# Mutating a minibinder against Atg101

The binder covered a largely hydrophobic surface of autophagy-related protein 101 (Atg101) from hard ticks (Ixodidae), formed by two helices, the strands between them and nearby loops. The binder, a 67-residue protein with three helices, made most of its contacts through helix 1. All structures and binding effects described here were predicted by computation, not measured.

Target sequence: MEVRCASDELNETLTREIVAFSERLRSHDGPRSGNIGLEFYQKRRGRWLLLENIPWEVWNIRINILTLPNEQERQRQRVRLGEQLAEKVVAVAASLNRQQYLPKVPSEPDLELVFDTHYPDIQPYHFKASTKHSSFPLQTTSLAFCVCAIV

Starting binder: GKLSKKQIKFLAIKLFRFVRFLIILKREISGIDEENIEIFKELLKKASESNPETKEIFKYFYELFNQ

The two are predicted to dock like this:
Amino acid sequence: MEVRCASDELNETLTREIVAFSERLRSHDGPRSGNIGLEFYQKRRGRWLLLENIPWEVWNIRINILTLPNEQERQRQRVRLGEQLAEKVVAVAASLNRQQYLPKVPSEPDLELVFDTHYPDIQPYHFKASTKHSSFPLQTTSLAFCVCAIV
Amino acid sequence: GKLSKKQIKFLAIKLFRFVRFLIILKREISGIDEENIEIFKELLKKASESNPETKEIFKYFYELFNQ
Repeated sequence: MEVRCASDELNETLTREIVAFSERLRSHDGPRSGNIGLEFYQKRRGRWLLLENIPWEVWNIRINILTLPNEQERQRQRVRLGEQLAEKVVAVAASLNRQQYLPKVPSEPDLELVFDTHYPDIQPYHFKASTKHSSFPLQTTSLAFCVCAIV
Repeated sequence: GKLSKKQIKFLAIKLFRFVRFLIILKREISGIDEENIEIFKELLKKASESNPETKEIFKYFYELFNQ
């Protein structure tokens, strides 16, 4: 049995969700567009001691499928997509210290409510990849991207 | 306000996860491009220099990203 670093396990989880999303978009009868997001949530005790997942930040990316006539056009779109994503990374980095949405850091016994403690080398916020929209009344940073070259 | 040492680490991890999510997404929907990874790193470095608190977050982020 292989013991893995927590950051490797995190990347594998994201990769599986993204691959499934990509395969659905590329399928013969698949939709022409789709959304994939990264949702950060915290846990709260609900009724009967059941835990509820309460989202506090959602990053949505809308992908539209383009059919492009040749490899030159597909490569142009790959470059453009990279530039668009990089611009969003820069915007996020510039606003990282906005604390309006961040959960309060809890005391030691309650760390699992806010952080995923299954990873031995890092303690990330709880998160999941999502391909379904949910209407959340709270703010979200919503990224609406067009365009991937799909061969 | 000032960010605590713990808050800096948590924010760096959040940024790291977002960047990894975007890199994987770009790779899967448009193909592998090693040049894009270096472009992301350079743009992040520029963005982090605009704010002293971001500078500390970026320092920890870079350690995570380059291990």

## Step 1: N36Q

The starting design served as the first lead. Its N36, in helix 2, only grazed target G82. Predicted affinity was maintained after N36Q. The longer glutamine packed against G82 and hydrogen-bonded to its backbone, but binder S30 stopped packing on target R78, perhaps offsetting the gain. The lead was unchanged.

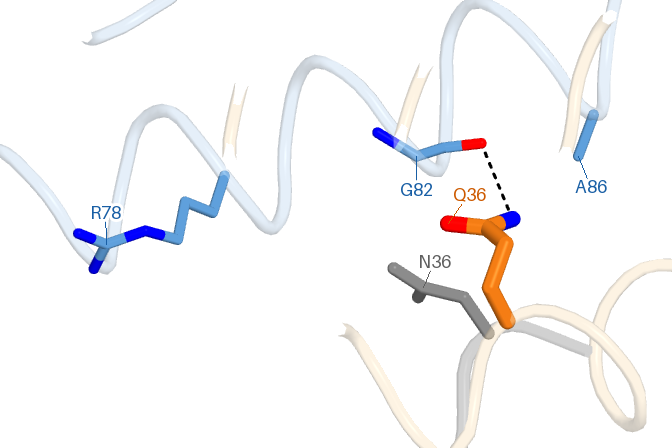
N36Q near target R78, G82 and A86, with the old side chain gray, the new one orange and target residues blue. These views use one predicted model apiece and draw its polar contacts as dashes; some don't hold up in repeat predictions, and the text doesn't count them.

## Step 2: I24L

Binder I24, in helix 1, lay against target T15 and I18. As far as predicted binding went, I24L was neutral. Leucine touched target N11 instead, while binder L25 and E28 picked up target F21 and S22, respectively. A side chain of equal size apparently just redistributed the packing, and it was not kept.

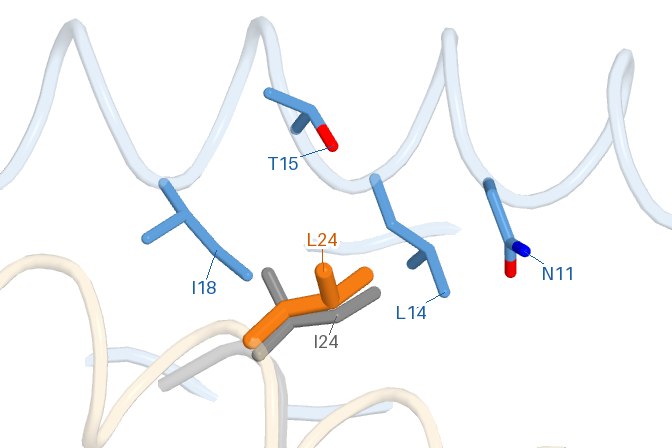
I24L with target N11, L14, T15 and I18.

## Step 3: I29D

Near the end of helix 1, binder I29 packed against target I63 and L81, and its backbone hydrogen-bonded to target R26. The computed verdict on I29D was a severely impaired binder, and it was dropped. No reliable bound structure emerged, but a carboxylate would probably be costly to bury among those hydrophobic residues.

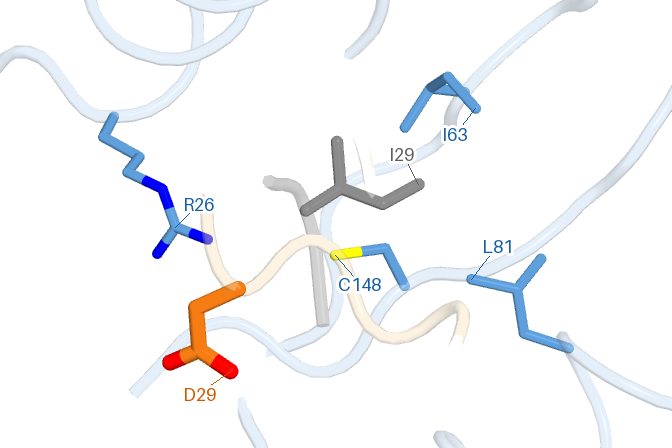
I29D laid onto the earlier design's pose, with target R26, I63, L81 and C148.

## Step 4: I13V

Binder I13, in helix 1, rested on target loop residues I122 and P124. Computed binding was essentially unaltered by I13V. Valine, one carbon smaller, held P124 but lost I122, suggesting that the latter contact contributed little. The lead kept isoleucine.

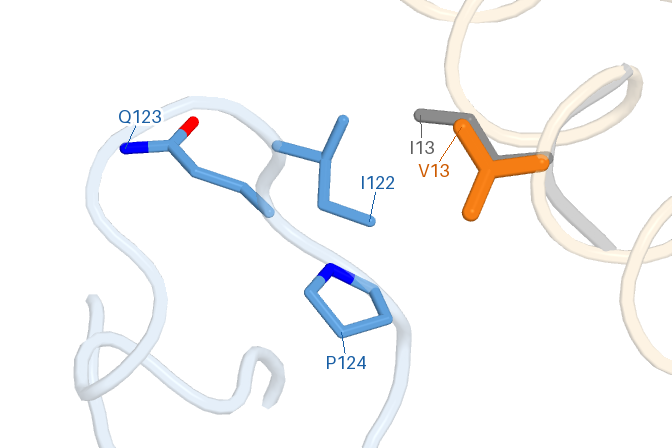
I13V beside target I122, Q123 and P124.

## Step 5: F40H

Binder F40, in helix 2, covered target L85 and A86. With F40H, the complex was expected to be about as stable as before. Histidine touched only A86, and binder F21 and S30 lost contact with target G37 and R78, respectively. The site seemed to tolerate a smaller, more polar ring, but the lead stood.

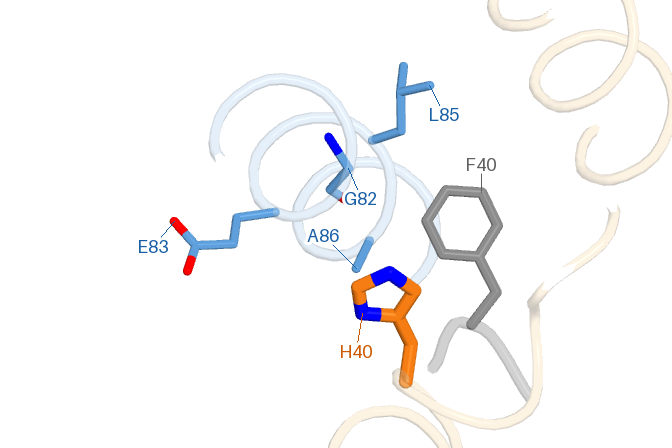
F40H with target G82, E83, L85 and A86.

## Step 6: S30G

Binder S30, at the end of helix 1, met target R78 through packing and a backbone hydrogen bond. Predicted affinity held steady with S30G. Glycine lost the packing but preserved the bond, which needs no side chain, so serine apparently added little. The mutation was not carried forward.

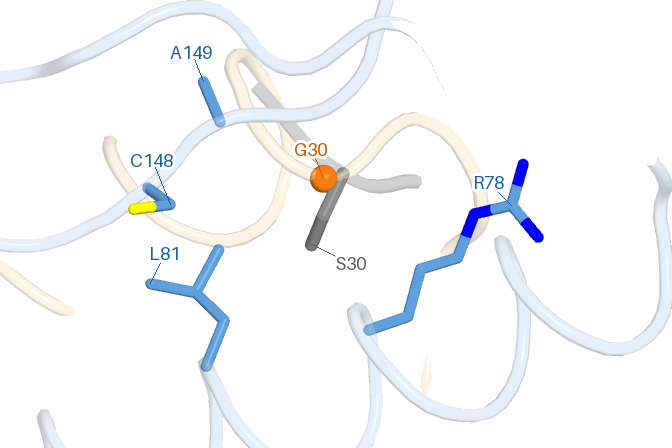
S30G near target R78, L81, C148 and A149.

## Step 7: I57H

Binder I57, in helix 3, touched target L96. For predicted binding, I57H was detrimental, and it was discarded. The variant could not be placed on the target with confidence. A polar ring may suit this hydrophobic contact poorly, or may disturb the packing of the binder's own helices.

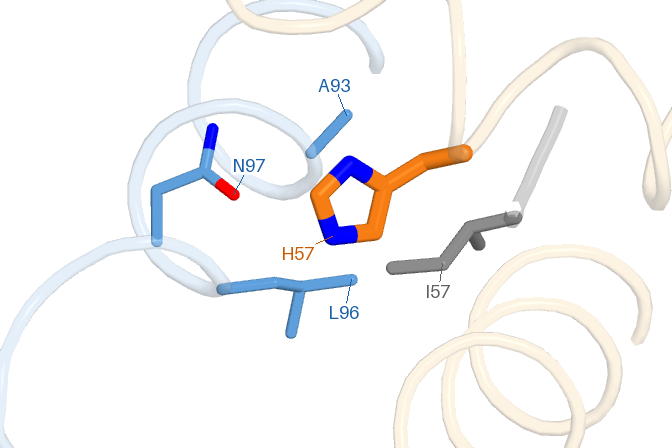
I57H with target A93, L96 and N97.

## Step 8: I29P

I29P again replaced the binder isoleucine that lay against target I63 and L81 and bonded to R26. The variant was predicted to be a far poorer binder, leaving the lead in place. Its docking was uncertain. Proline lacks a backbone NH and could distort the helix end, so, like aspartate, it probably could not reproduce isoleucine's fit.

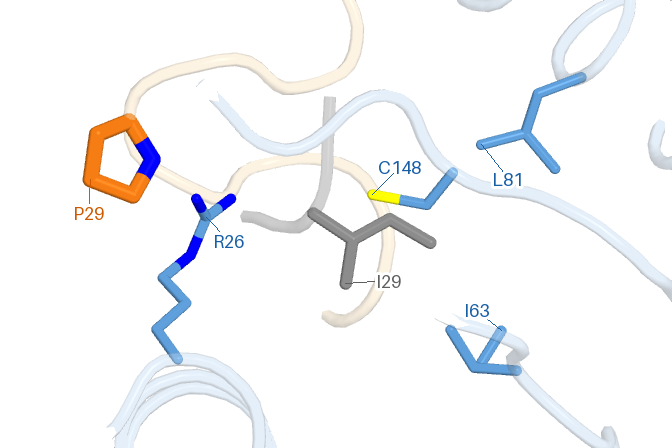
I29P superimposed on the earlier design's pose, with target R26, I63, L81 and C148.

## Step 9: V19N

Binder V19, midway along helix 1, packed against target V89. Computed binding was much weaker with V19N, which was set aside. There was no trustworthy structure to inspect, but an amide facing valine would likely give up water without finding a hydrogen-bond partner.

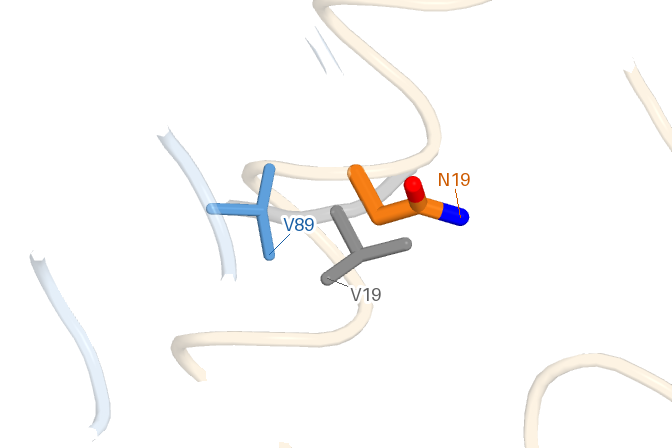
V19N opposite target V89.

## Step 10: R17I

Binder R17, in helix 1, lay along target L10, P124 and F127 and hydrogen-bonded to the backbone of Y125. With R17I, the modelled complex was far more stable, and this variant became the current lead.

Isoleucine gave up P124 and the hydrogen bond, retained L10 and F127, and reached target strand residues L38 and F40. Binder R20 and F21 also gained contacts, with target L10 and A129 respectively. This hydrophobic pocket probably favored a compact nonpolar group over a partly buried charge, even one that made a hydrogen bond.

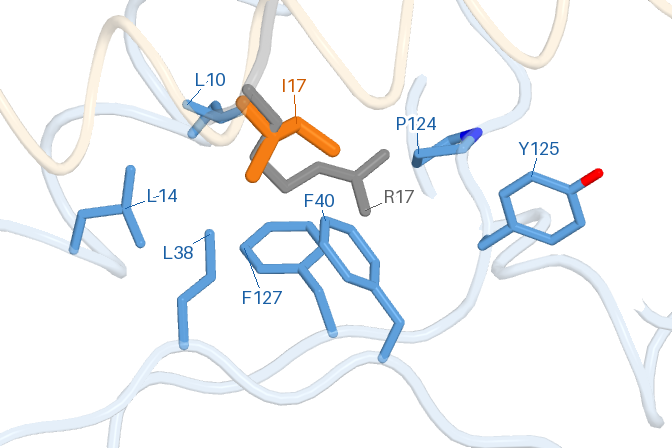
R17I among target L10, L14, L38, F40, P124, Y125 and F127.

## Step 11: K14M and I32M

Binder K14, in helix 1, packed against target F40, W56 and Y125 and formed a salt bridge with E57. Binder I32, in a loop, had no consistent target contact. Predicted affinity increased with K14M and I32M together, and both entered the lead.

M14 lost the salt bridge but kept the three aromatic partners and added target W59, while M32 still made no stable contact. Binder I17 lost target F40, and binder I29 traded target I63 for F21 and S22. Flexible, uncharged methionine plausibly suited the aromatic cluster, although neither mutation was tested alone.

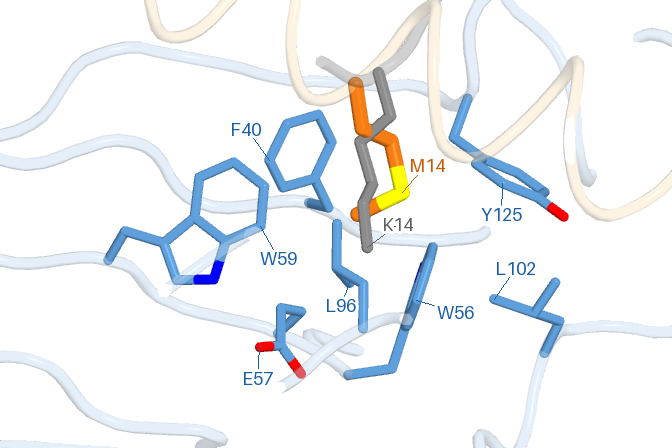
K14M with target F40, W56, E57, W59, L96, L102 and Y125.

## Step 12: I29V

In the current lead, binder I29 touched target F21, S22 and A149 and still bonded to R26. In terms of predicted binding, I29V made little difference and was not adopted. Valine retained only the backbone hydrogen bond. Set beside aspartate and proline, it suggested that a nonpolar residue with an ordinary backbone mattered more than extensive packing.

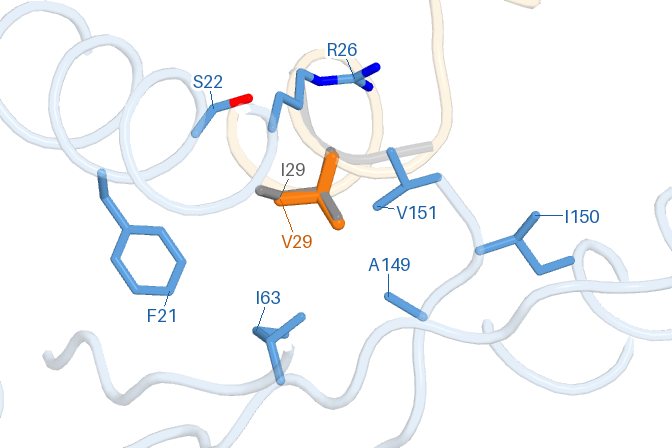
I29V near target F21, S22, R26, I63, A149, I150 and V151.

## Step 13: F21N

Binder F21, in helix 1, sat among target L14, I18, I36, G37, I61 and A129. The prediction for F21N was a badly impaired binder, so phenylalanine stayed. Asparagine reached only L14 and I18, and binder F10, F16 and I17 also lost contacts. The small polar group probably left a hydrophobic cavity unfilled and loosened the helix around it.

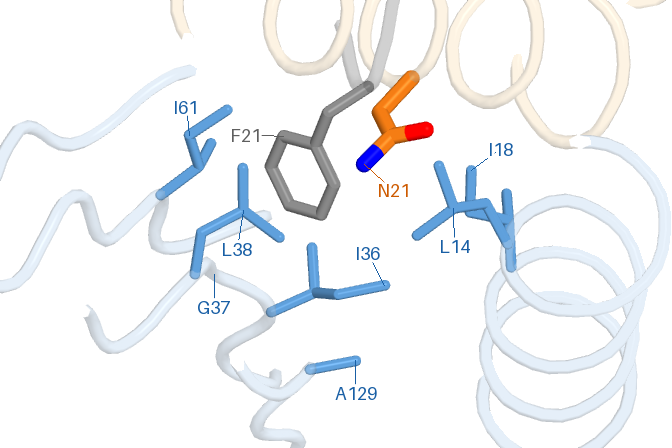
F21N among target L14, I18, I36, G37, L38, I61 and A129.

## Step 14: Q7V and M14W

In helix 1, binder Q7 touched target L102, and binder M14 lay among target F40, W56, W59 and Y125. Computed binding was weaker with Q7V and M14W, and neither was kept.

V7 made no lasting contact. W14 held F40 and Y125, gained target V92 and hydrogen-bonded to E57, but lost W56 and W59. The rigid indole may have fitted less well than methionine, though the change at position 7 could also have been responsible.

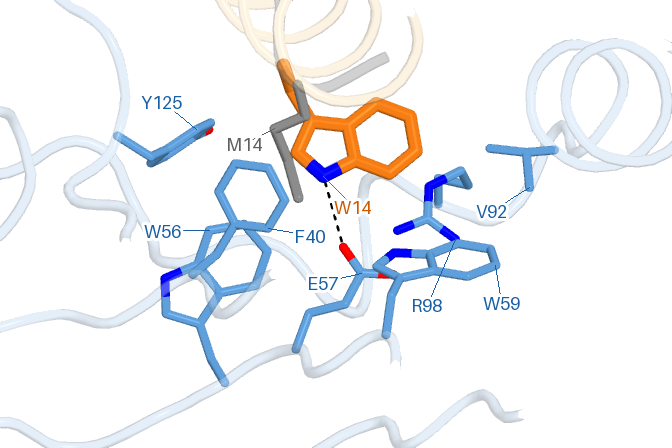
M14W with target F40, W56, E57, W59, V92, R98 and Y125.

## Step 15: S30G

S30G was tried again on the current lead, where binder S30 only brushed target R26, R78 and I150. This time the complex was predicted to be more stable, and the variant became the lead.

Glycine remained barely in contact with R26 and R78. Farther away, binder L3 gained target Q100, while binder L11 lost target L102, among other shifts. These contacts did not explain the improvement. Glycine may have eased the turn out of helix 1, but given step 6, any benefit seemed to depend on the surrounding sequence.

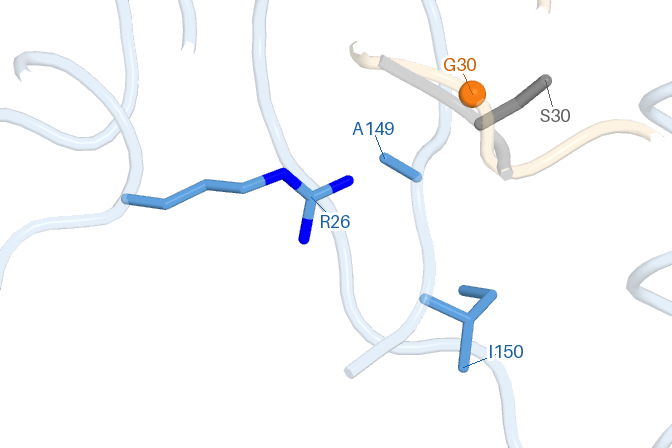
S30G near target R26, A149 and I150.

## Step 16: L43F and F58Y

Binder L43, in helix 2, touched target G82 and E83, while binder F58, in helix 3, covered target V89, V90 and A93. Predicted affinity fell sharply with L43F and F58Y, and both were rejected.

F43 moved to target A86, E87 and V90, Y58 kept only A93, and the binder's N-terminus lost its contacts with target N97 and Q100. The added bulk or the new hydroxyl may have displaced the binder, but their effects could not be separated.

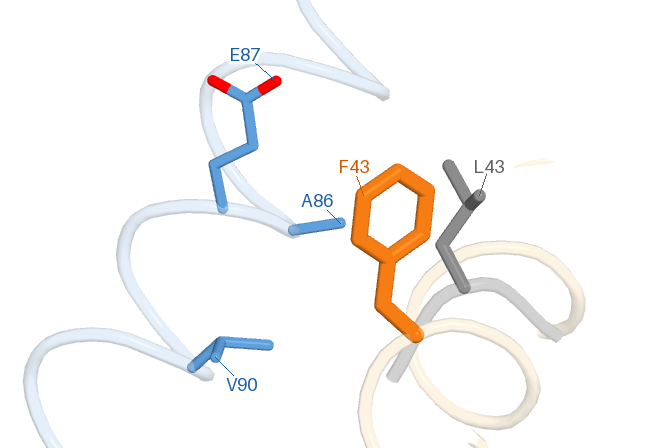
L43F with target A86, E87 and V90, the old binder laid onto the new pose.

## The resulting design

The best design came from step 15 and carried K14M, R17I, S30G and I32M. It was predicted to bind far better than the start, with a confidently modelled interface.

Final binder: GKLSKKQIKFLAIMLFIFVRFLIILKREIGGMDEENIEIFKELLKKASESNPETKEIFKYFYELFNQ

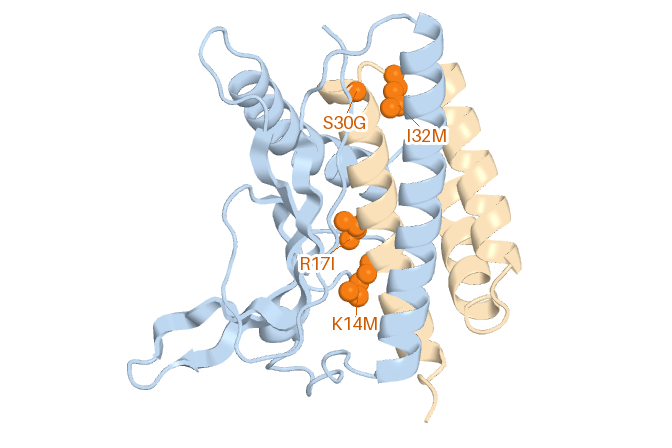
The whole final complex, with the target pale blue, the binder pale orange and side chains that differ from the start as orange spheres.

## What this target wants

The predictions favored a continuous hydrophobic face on binder helix 1. Position 17 suited a branched nonpolar residue against target L10, L38 and F127, and position 21 a large hydrophobic ring reaching toward target I36 and A129. Position 19 favored a nonpolar partner for target V89, and position 29 accepted isoleucine or valine. Methionine at 14 appeared to suit the target's aromatic cluster, though that evidence came from paired mutations. Outside that helix, isoleucine was preferred to histidine at 57, and glycine at 30 helped in one background only.

Binder positions 13, 24, 36 and 40 tolerated the modest changes tried. The predictions argued against small polar residues at 19 and 21, aspartate or proline at 29, and the combinations Q7V with M14W and L43F with F58Y. Overall, they favored well-fitted nonpolar packing, even at the cost of a hydrogen bond or salt bridge.